# A helical minibinder against a DnaB-like helicase N-terminal domain

Target sequence: MNFESDRFTQAEQRVLACLLQDTRALLRCPNLMPNDFRHGLHGSIFATIRALEKEGQPVNVPSVHAYLCKWWRLTDAGIAAYLQALGAIPVRPPREIGHFAAVMRNGKWT

Starting binder sequence: MSLRERIVKIGEDYVEKHGLDKKVKSQKSFEKLKDELAKHLEKEIPEKEASKEELRNFARMILFVAFVESQ

The target comes from a Caballeronia protein containing a DnaB-like helicase N-terminal domain. The site considered here includes its helical and loop residues from Pro34 to Ala51, a helical patch from Tyr67 to Trp72, and the tail around Trp109. All structures and binding effects described here are predicted by computation, and none is measured in the laboratory.

The binder has 71 residues and three helices, and it starts without a reliable predicted position on the target. Each candidate carries mutations in the parent sequence, the best binder so far, and is compared with it.

## Helix 3 and the binder's other segments

R4L+F67H+E69M is predicted to weaken binding. Neither this candidate nor the parent sequence docks reliably, so contacts cannot explain the difference, and the mutations are set aside.

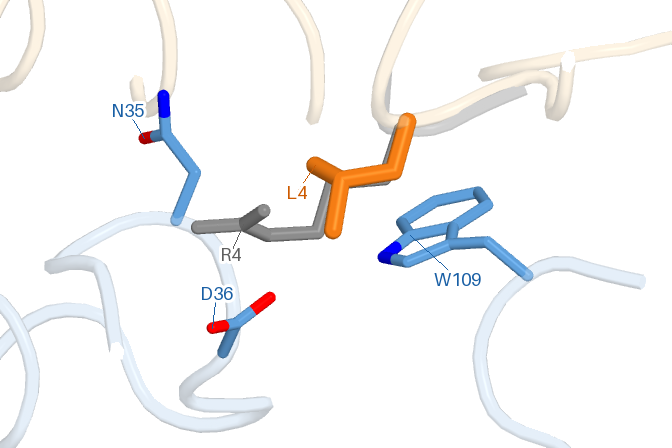
R4L near target Asn35, Asp36 and Trp109, with the old binder overlaid on the new pose; close-ups show old side chains in gray, new ones in orange and target residues in blue. Throughout, dashed lines are the polar contacts of just the one model drawn; the description keeps to bonds found in a majority of the models.

With F64M, predicted affinity falls. A flexible side chain replaces an aromatic ring in binder helix 3, but the placement remains uncertain and offers no structural explanation.

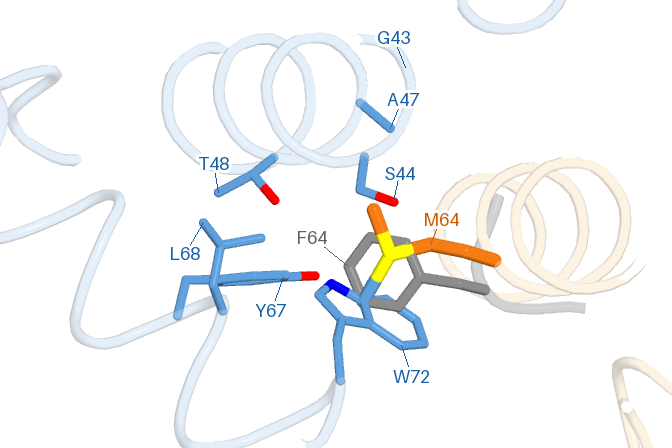
F64M among target Ser44, Ala47, Tyr67, Leu68 and Trp72.

E47K+A50L+M61T+F67K is predicted to strengthen binding and becomes the parent sequence. A defined interface emerges, with binder Thr61 against target Gly40 and binder Lys67 against target Trp71. Glycine leaves room for the close approach of a short side chain, while lysine's hydrocarbon stem can lie along an indole ring. The new loop residues, binder Lys47 and Leu50, make no persistent contact, although no single mutation can be credited.

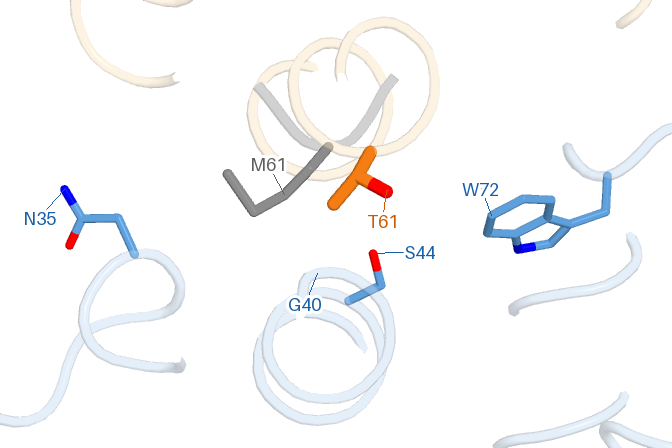
M61T with target Asn35, Gly40, Ser44 and Trp72.

## The helical face around binder positions 4, 27 and 60

R4E+Q27P+R60W ranks far lower, and the candidate no longer docks reliably. In the parent sequence, binder Arg4 hydrogen-bonds to the backbone of target Phe37, binder Gln27 does so to that of target Cys69, and binder Arg60 rests on target Trp72. Glutamate and proline cannot donate those bonds, and proline may also distort helix 2.

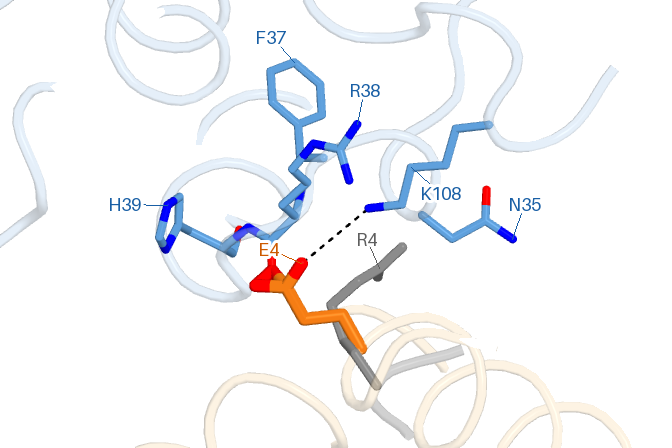
R4E beside target Asn35, Phe37, Arg38 and Lys108.

Predicted binding is also much weaker for Q27N+R60L+V65A+E69N, whose placement is uncertain. Besides altering binder positions 27 and 60, it shortens binder Val65, which touches target Pro34 and Ala47, and removes the salt bridge from binder Glu69 to target Arg50. Any of these losses could contribute.

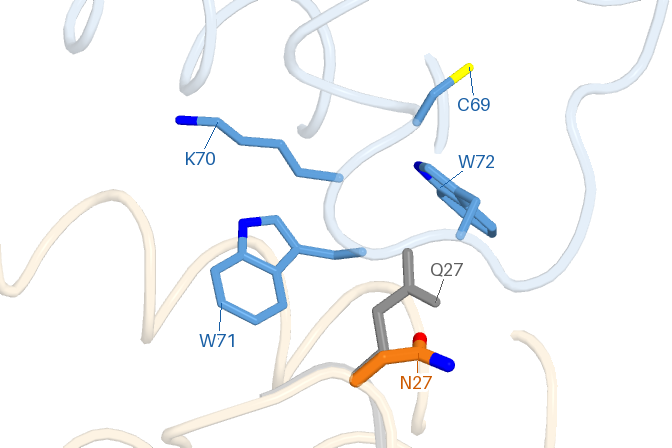
Q27N overlaid on the earlier pose, near target Cys69, Lys70, Trp71 and Trp72.

R4K alone is predicted to boost binding and is carried forward. Binder Lys4 keeps arginine's contacts with target Phe37 and Arg38, adds a hydrogen bond to the backbone of target Asn35, and no longer sits close to the like charge of target Lys108. Binder Glu12 also gains a hydrogen bond to target Asn35. The compact amino group probably fits these backbone carbonyls better than the broad guanidinium does.

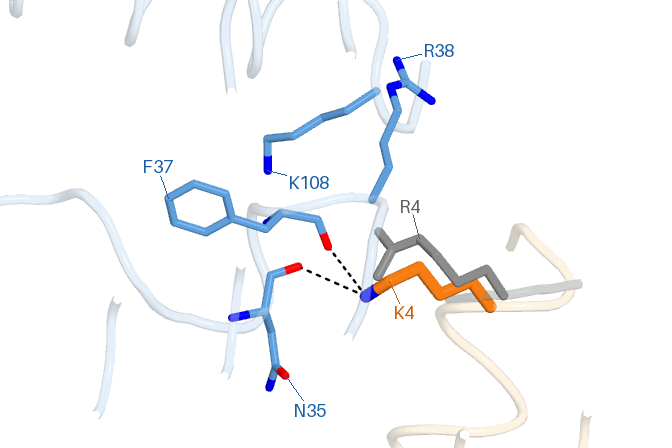
R4K with target Asn35, Phe37, Arg38 and Lys108.

Predicted affinity falls sharply with K4E+E31R+R60Y, and no dependable pose remains. Glutamate again removes the donor at binder position 4. Binder residue 31, which lies against target Arg73, takes on the same charge as that neighbour, a plausible further cost alongside the large ring at binder position 60.

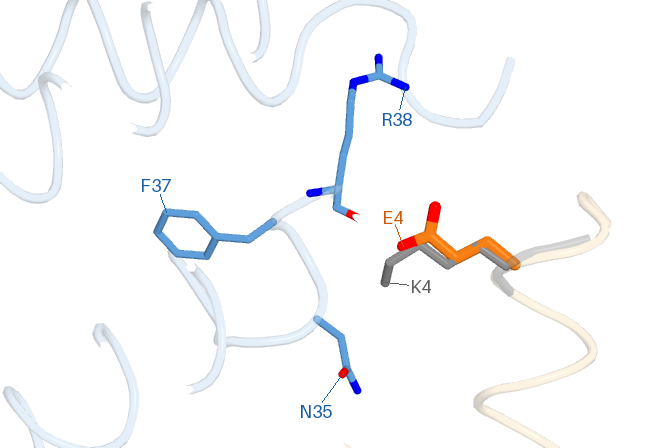
K4E overlaid on the earlier pose, beside target Asn35, Phe37 and Arg38.

R60W+T61S+K67R is predicted to diminish binding greatly, again leaving the placement unresolved. In the parent sequence these binder positions meet target Trp72, Gly40 and Trp71, respectively. Tryptophan may be too bulky here and serine offers less packing surface, but the effects cannot be separated.

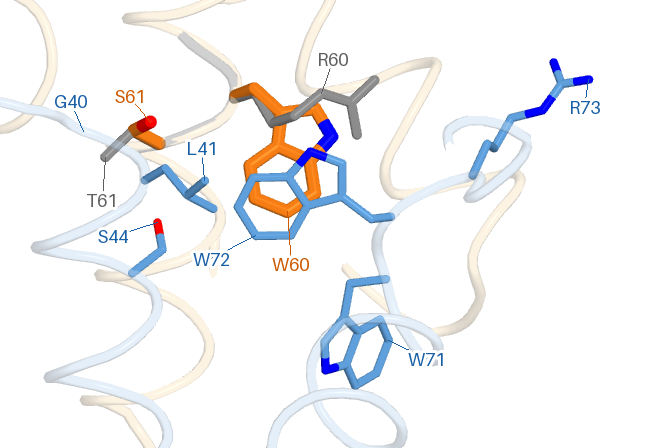
T61S and R60W overlaid on the earlier pose, near target Gly40, Ser44, Trp71 and Trp72.

E12R+Q27E+V65L ranks far lower, with the binder shifted on the target. Binder residue 12 loses its hydrogen bond to target Asn35. Binder Glu27 gains a salt bridge with target Lys70 but gives up glutamine's bonds to the backbone of target Cys69 and Trp72. Binder Leu65 still touches target Pro34, while binder Phe64 trades target Ser44 and Leu68 for Ala47. The new salt bridge apparently does not compensate for the rearrangement.

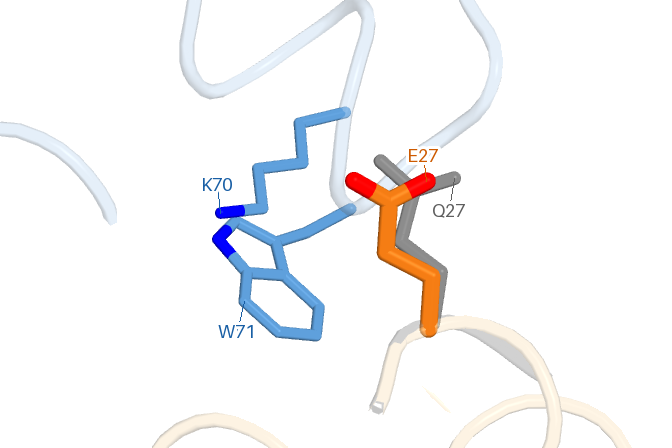
Q27E beside target Lys70 and Trp71, with the old binder overlaid on the new pose.

For D13E+Q27P+R60E, predicted binding is far weaker and docking is unreliable. Binder Asp13 has no lasting target contact, so the likelier causes are proline in helix 2 and the loss of the long cationic side chain that lies on target Trp72.

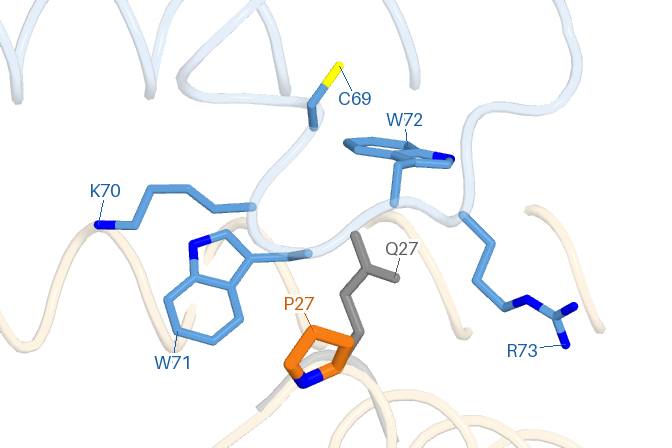
Q27P overlaid on the earlier pose, near target residues Cys69 to Arg73.

## The binder's carboxyl end and the middle of the interface

E69Q+Q71E is predicted to weaken binding substantially, leaving no well-defined complex. Binder Glu69 only grazes target Pro34, Ala47 and Arg50, and binder Gln71 only grazes target Lys54, Tyr67 and Trp71. Such light contacts do not explain so large an effect.

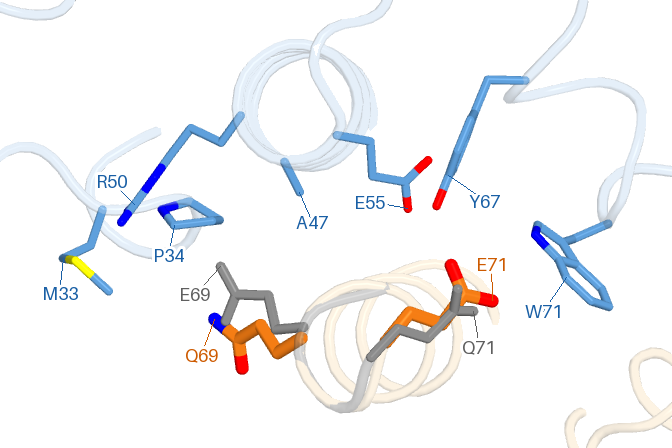
E69Q and Q71E overlaid on the earlier pose, with target Pro34, Arg50, Tyr67 and Trp71.

Predicted affinity rises with E49K+R60H, which becomes the parent sequence. Binder Lys49 makes no steady contact. Binder His60 keeps arginine's contact with target Trp72, settles against target Gly40, and hydrogen-bonds to both that glycine's backbone and target Ser44. A compact ring able to donate and accept hydrogen bonds seems suited to this spot, though its effect is not isolated.

The pose also shifts. Binder Lys4 exchanges its bonds to the target backbone for a salt bridge with target Asp36, binder Glu12 releases target Asn35, and binder Leu50 reaches target Trp109.

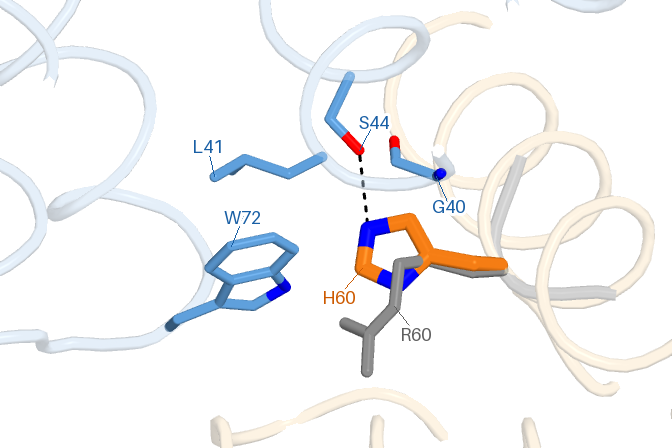
R60H with target Gly40, Leu41, Ser44 and Trp72, the old binder overlaid on the new pose.

E44K+E53R+N57D ranks higher and is retained. Binder Arg53 forms a salt bridge with target Glu4, which the former glutamate would be expected to repel. Binder Asp57 preserves asparagine's packing on target Arg38, His39 and Gly40 and its hydrogen bond to the Gly40 backbone, while binder Lys44 has no regular partner. The new charge pair is a plausible but unproven source of the gain.

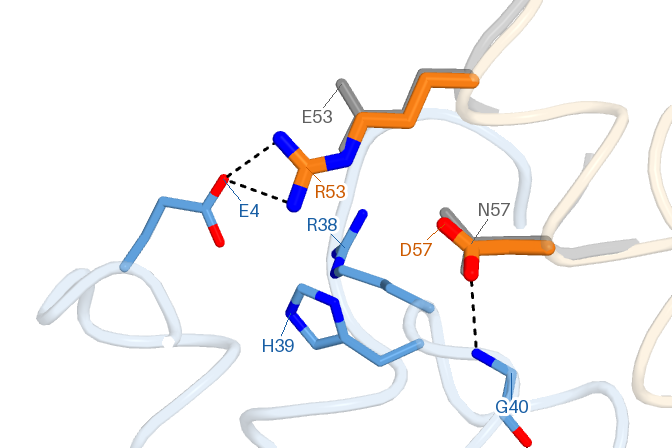
N57D and E53R near target Glu4, Arg38, His39 and Gly40.

## The target's tail and the flanks of binder helix 3

I7L+L50A is predicted to strengthen binding and passes into the parent sequence. Binder Leu7 reaches target Trp109, which isoleucine did not steadily touch, and binder position 50, restored to alanine, still contacts that ring. Binder Phe58 gains packing and a backbone hydrogen bond with target Asn35, while binder Asp57 leaves target Arg38. The smaller loop residue may let the indole settle closer to helix 1.

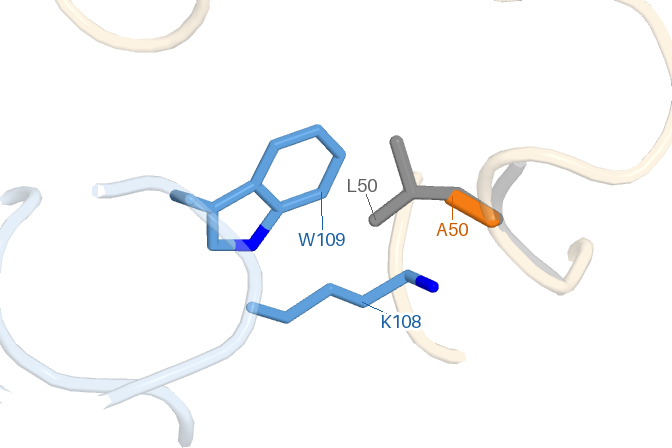
L50A beside target Lys108 and Trp109.

With E54D+F64D, predicted affinity drops steeply and the pose becomes uncertain. Binder Phe64 fills a largely nonpolar patch formed by target Ser44, Ala47, Leu68, Trp71 and Trp72, where aspartate would cover less surface and bury a charge. Shortening binder Glu54, which lies along target Lys108, may add to the loss.

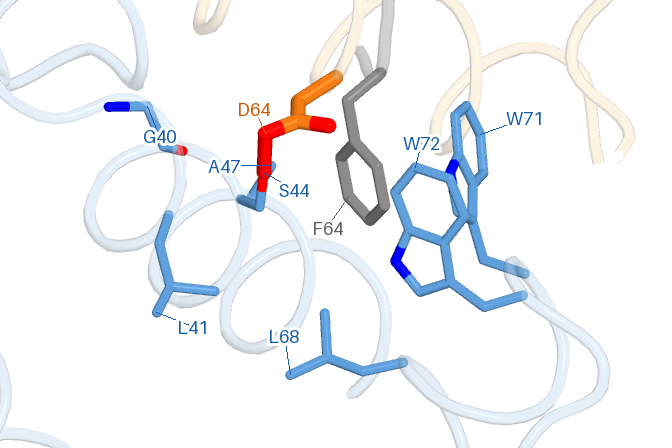
F64D among target Ser44, Ala47, Leu68, Trp71 and Trp72.

K49L+D57N+H60R+K67F ranks far lower, and the binder moves. Binder Arg60 rests on target Trp72 without histidine's hydrogen bonds to target Gly40 and Ser44. Binder Asn57 disengages, binder residue 49 loses a backbone hydrogen bond to target Lys108, and binder Lys4 leaves target Asp36, although binder Phe67 still meets target Trp71. Asparagine held position 57's contacts in earlier designs, so its detachment probably reflects the shifted pose.

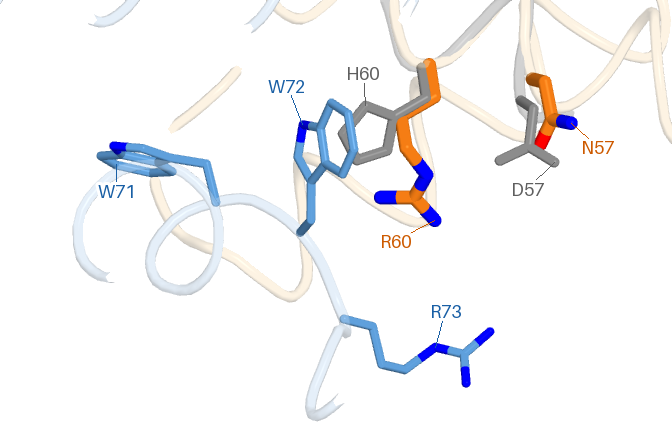
H60R and D57N with target Trp71, Trp72 and Arg73, the old binder overlaid on the new pose.

L3T leaves predicted binding about the same, and the parent sequence stands. Binder Thr3 loses leucine's contact with target Trp109, and binder Lys4 loses both its salt bridge with target Asp36 and its proximity to the like charge of target Arg105. Binder Glu54 gains packing on target Trp109 and hydrogen bonds to target Thr110, so losses and gains appear to cancel.

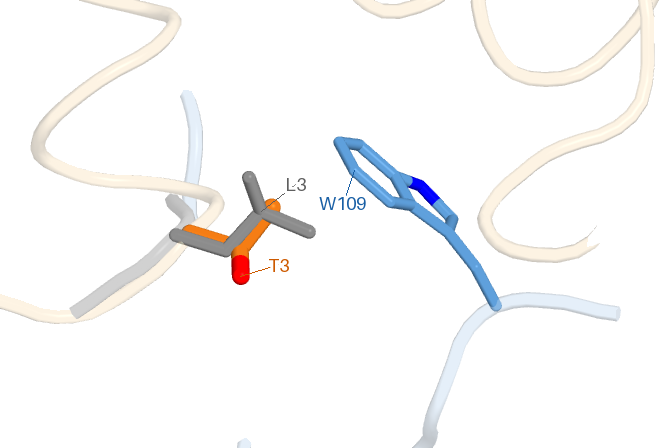
L3T beside target Trp109.

L7M+F58Y+F64L is predicted to diminish binding markedly, with no reliable docking. Binder Leu7 and Phe58 both contact target Trp109 in the parent sequence, and their replacements add flexibility and a hydroxyl group there. Leucine keeps binder position 64 nonpolar but may cover its patch less fully than phenylalanine, although the mutations are not tested separately.

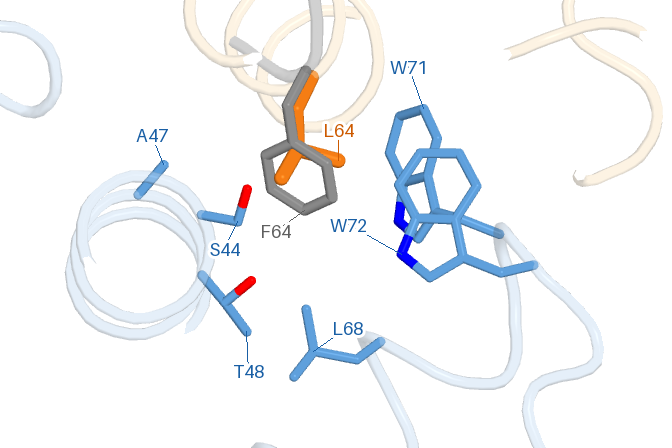
F64L among target Ser44, Ala47, Leu68, Trp71 and Trp72.

## The resulting interface

The best design is the candidate that introduces I7L+L50A. It ranks far higher than the start, has a confidently predicted interface, and differs from the start by R4K+I7L+E44K+E47K+E49K+E53R+N57D+R60H+M61T+F67K.

Final binder sequence: MSLKERLVKIGEDYVEKHGLDKKVKSQKSFEKLKDELAKHLEKKIPKKKASKRELRDFAHTILFVAKVESQ

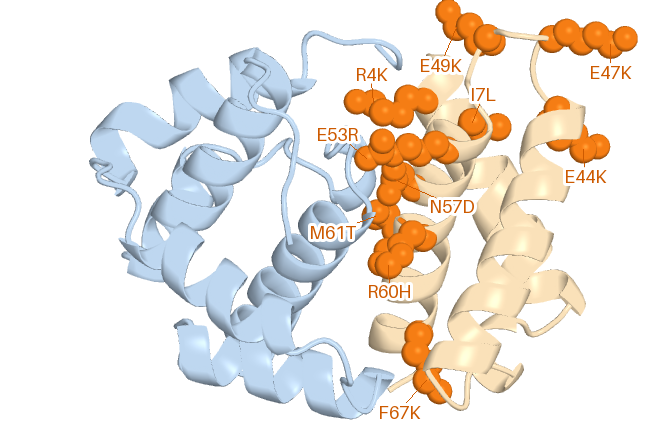
The final complex, with the target in pale blue, the binder in pale orange and the side chains that differ from the start as orange spheres.

The predictions favor a binder whose helix 3 presents compact polar residues to the target's surface around Gly40. Binder Asp57 and His60 hydrogen-bond to that glycine's backbone, His60 also bonds to target Ser44, and binder Thr61 fits against target Pro34, Asn35 and Gly43. Beside them, the favored residue at binder position 64 is phenylalanine, spanning the patch from target Ala47 to Trp72.

The modelled interface also covers the target's tryptophans. Binder Val24, Gln27 and Phe30 surround target Trp72, binder Lys67 and Gln71 lie on target Trp71, and binder Leu7, Ala50 and Phe58 give target Trp109 a nonpolar surface, to which binder Leu3 seems a dispensable addition. Lysine is preferred over arginine at binder position 4, and in the final model it pairs with target Asp36.

The predictions disfavor candidates with an acid at binder position 4, a replacement for Gln27 (proline, asparagine or glutamate), a large aromatic, leucine or glutamate at position 60, or a substitute for Phe64. Most of these mutations appear only in combination, so they are cautions about this site more than independent rules.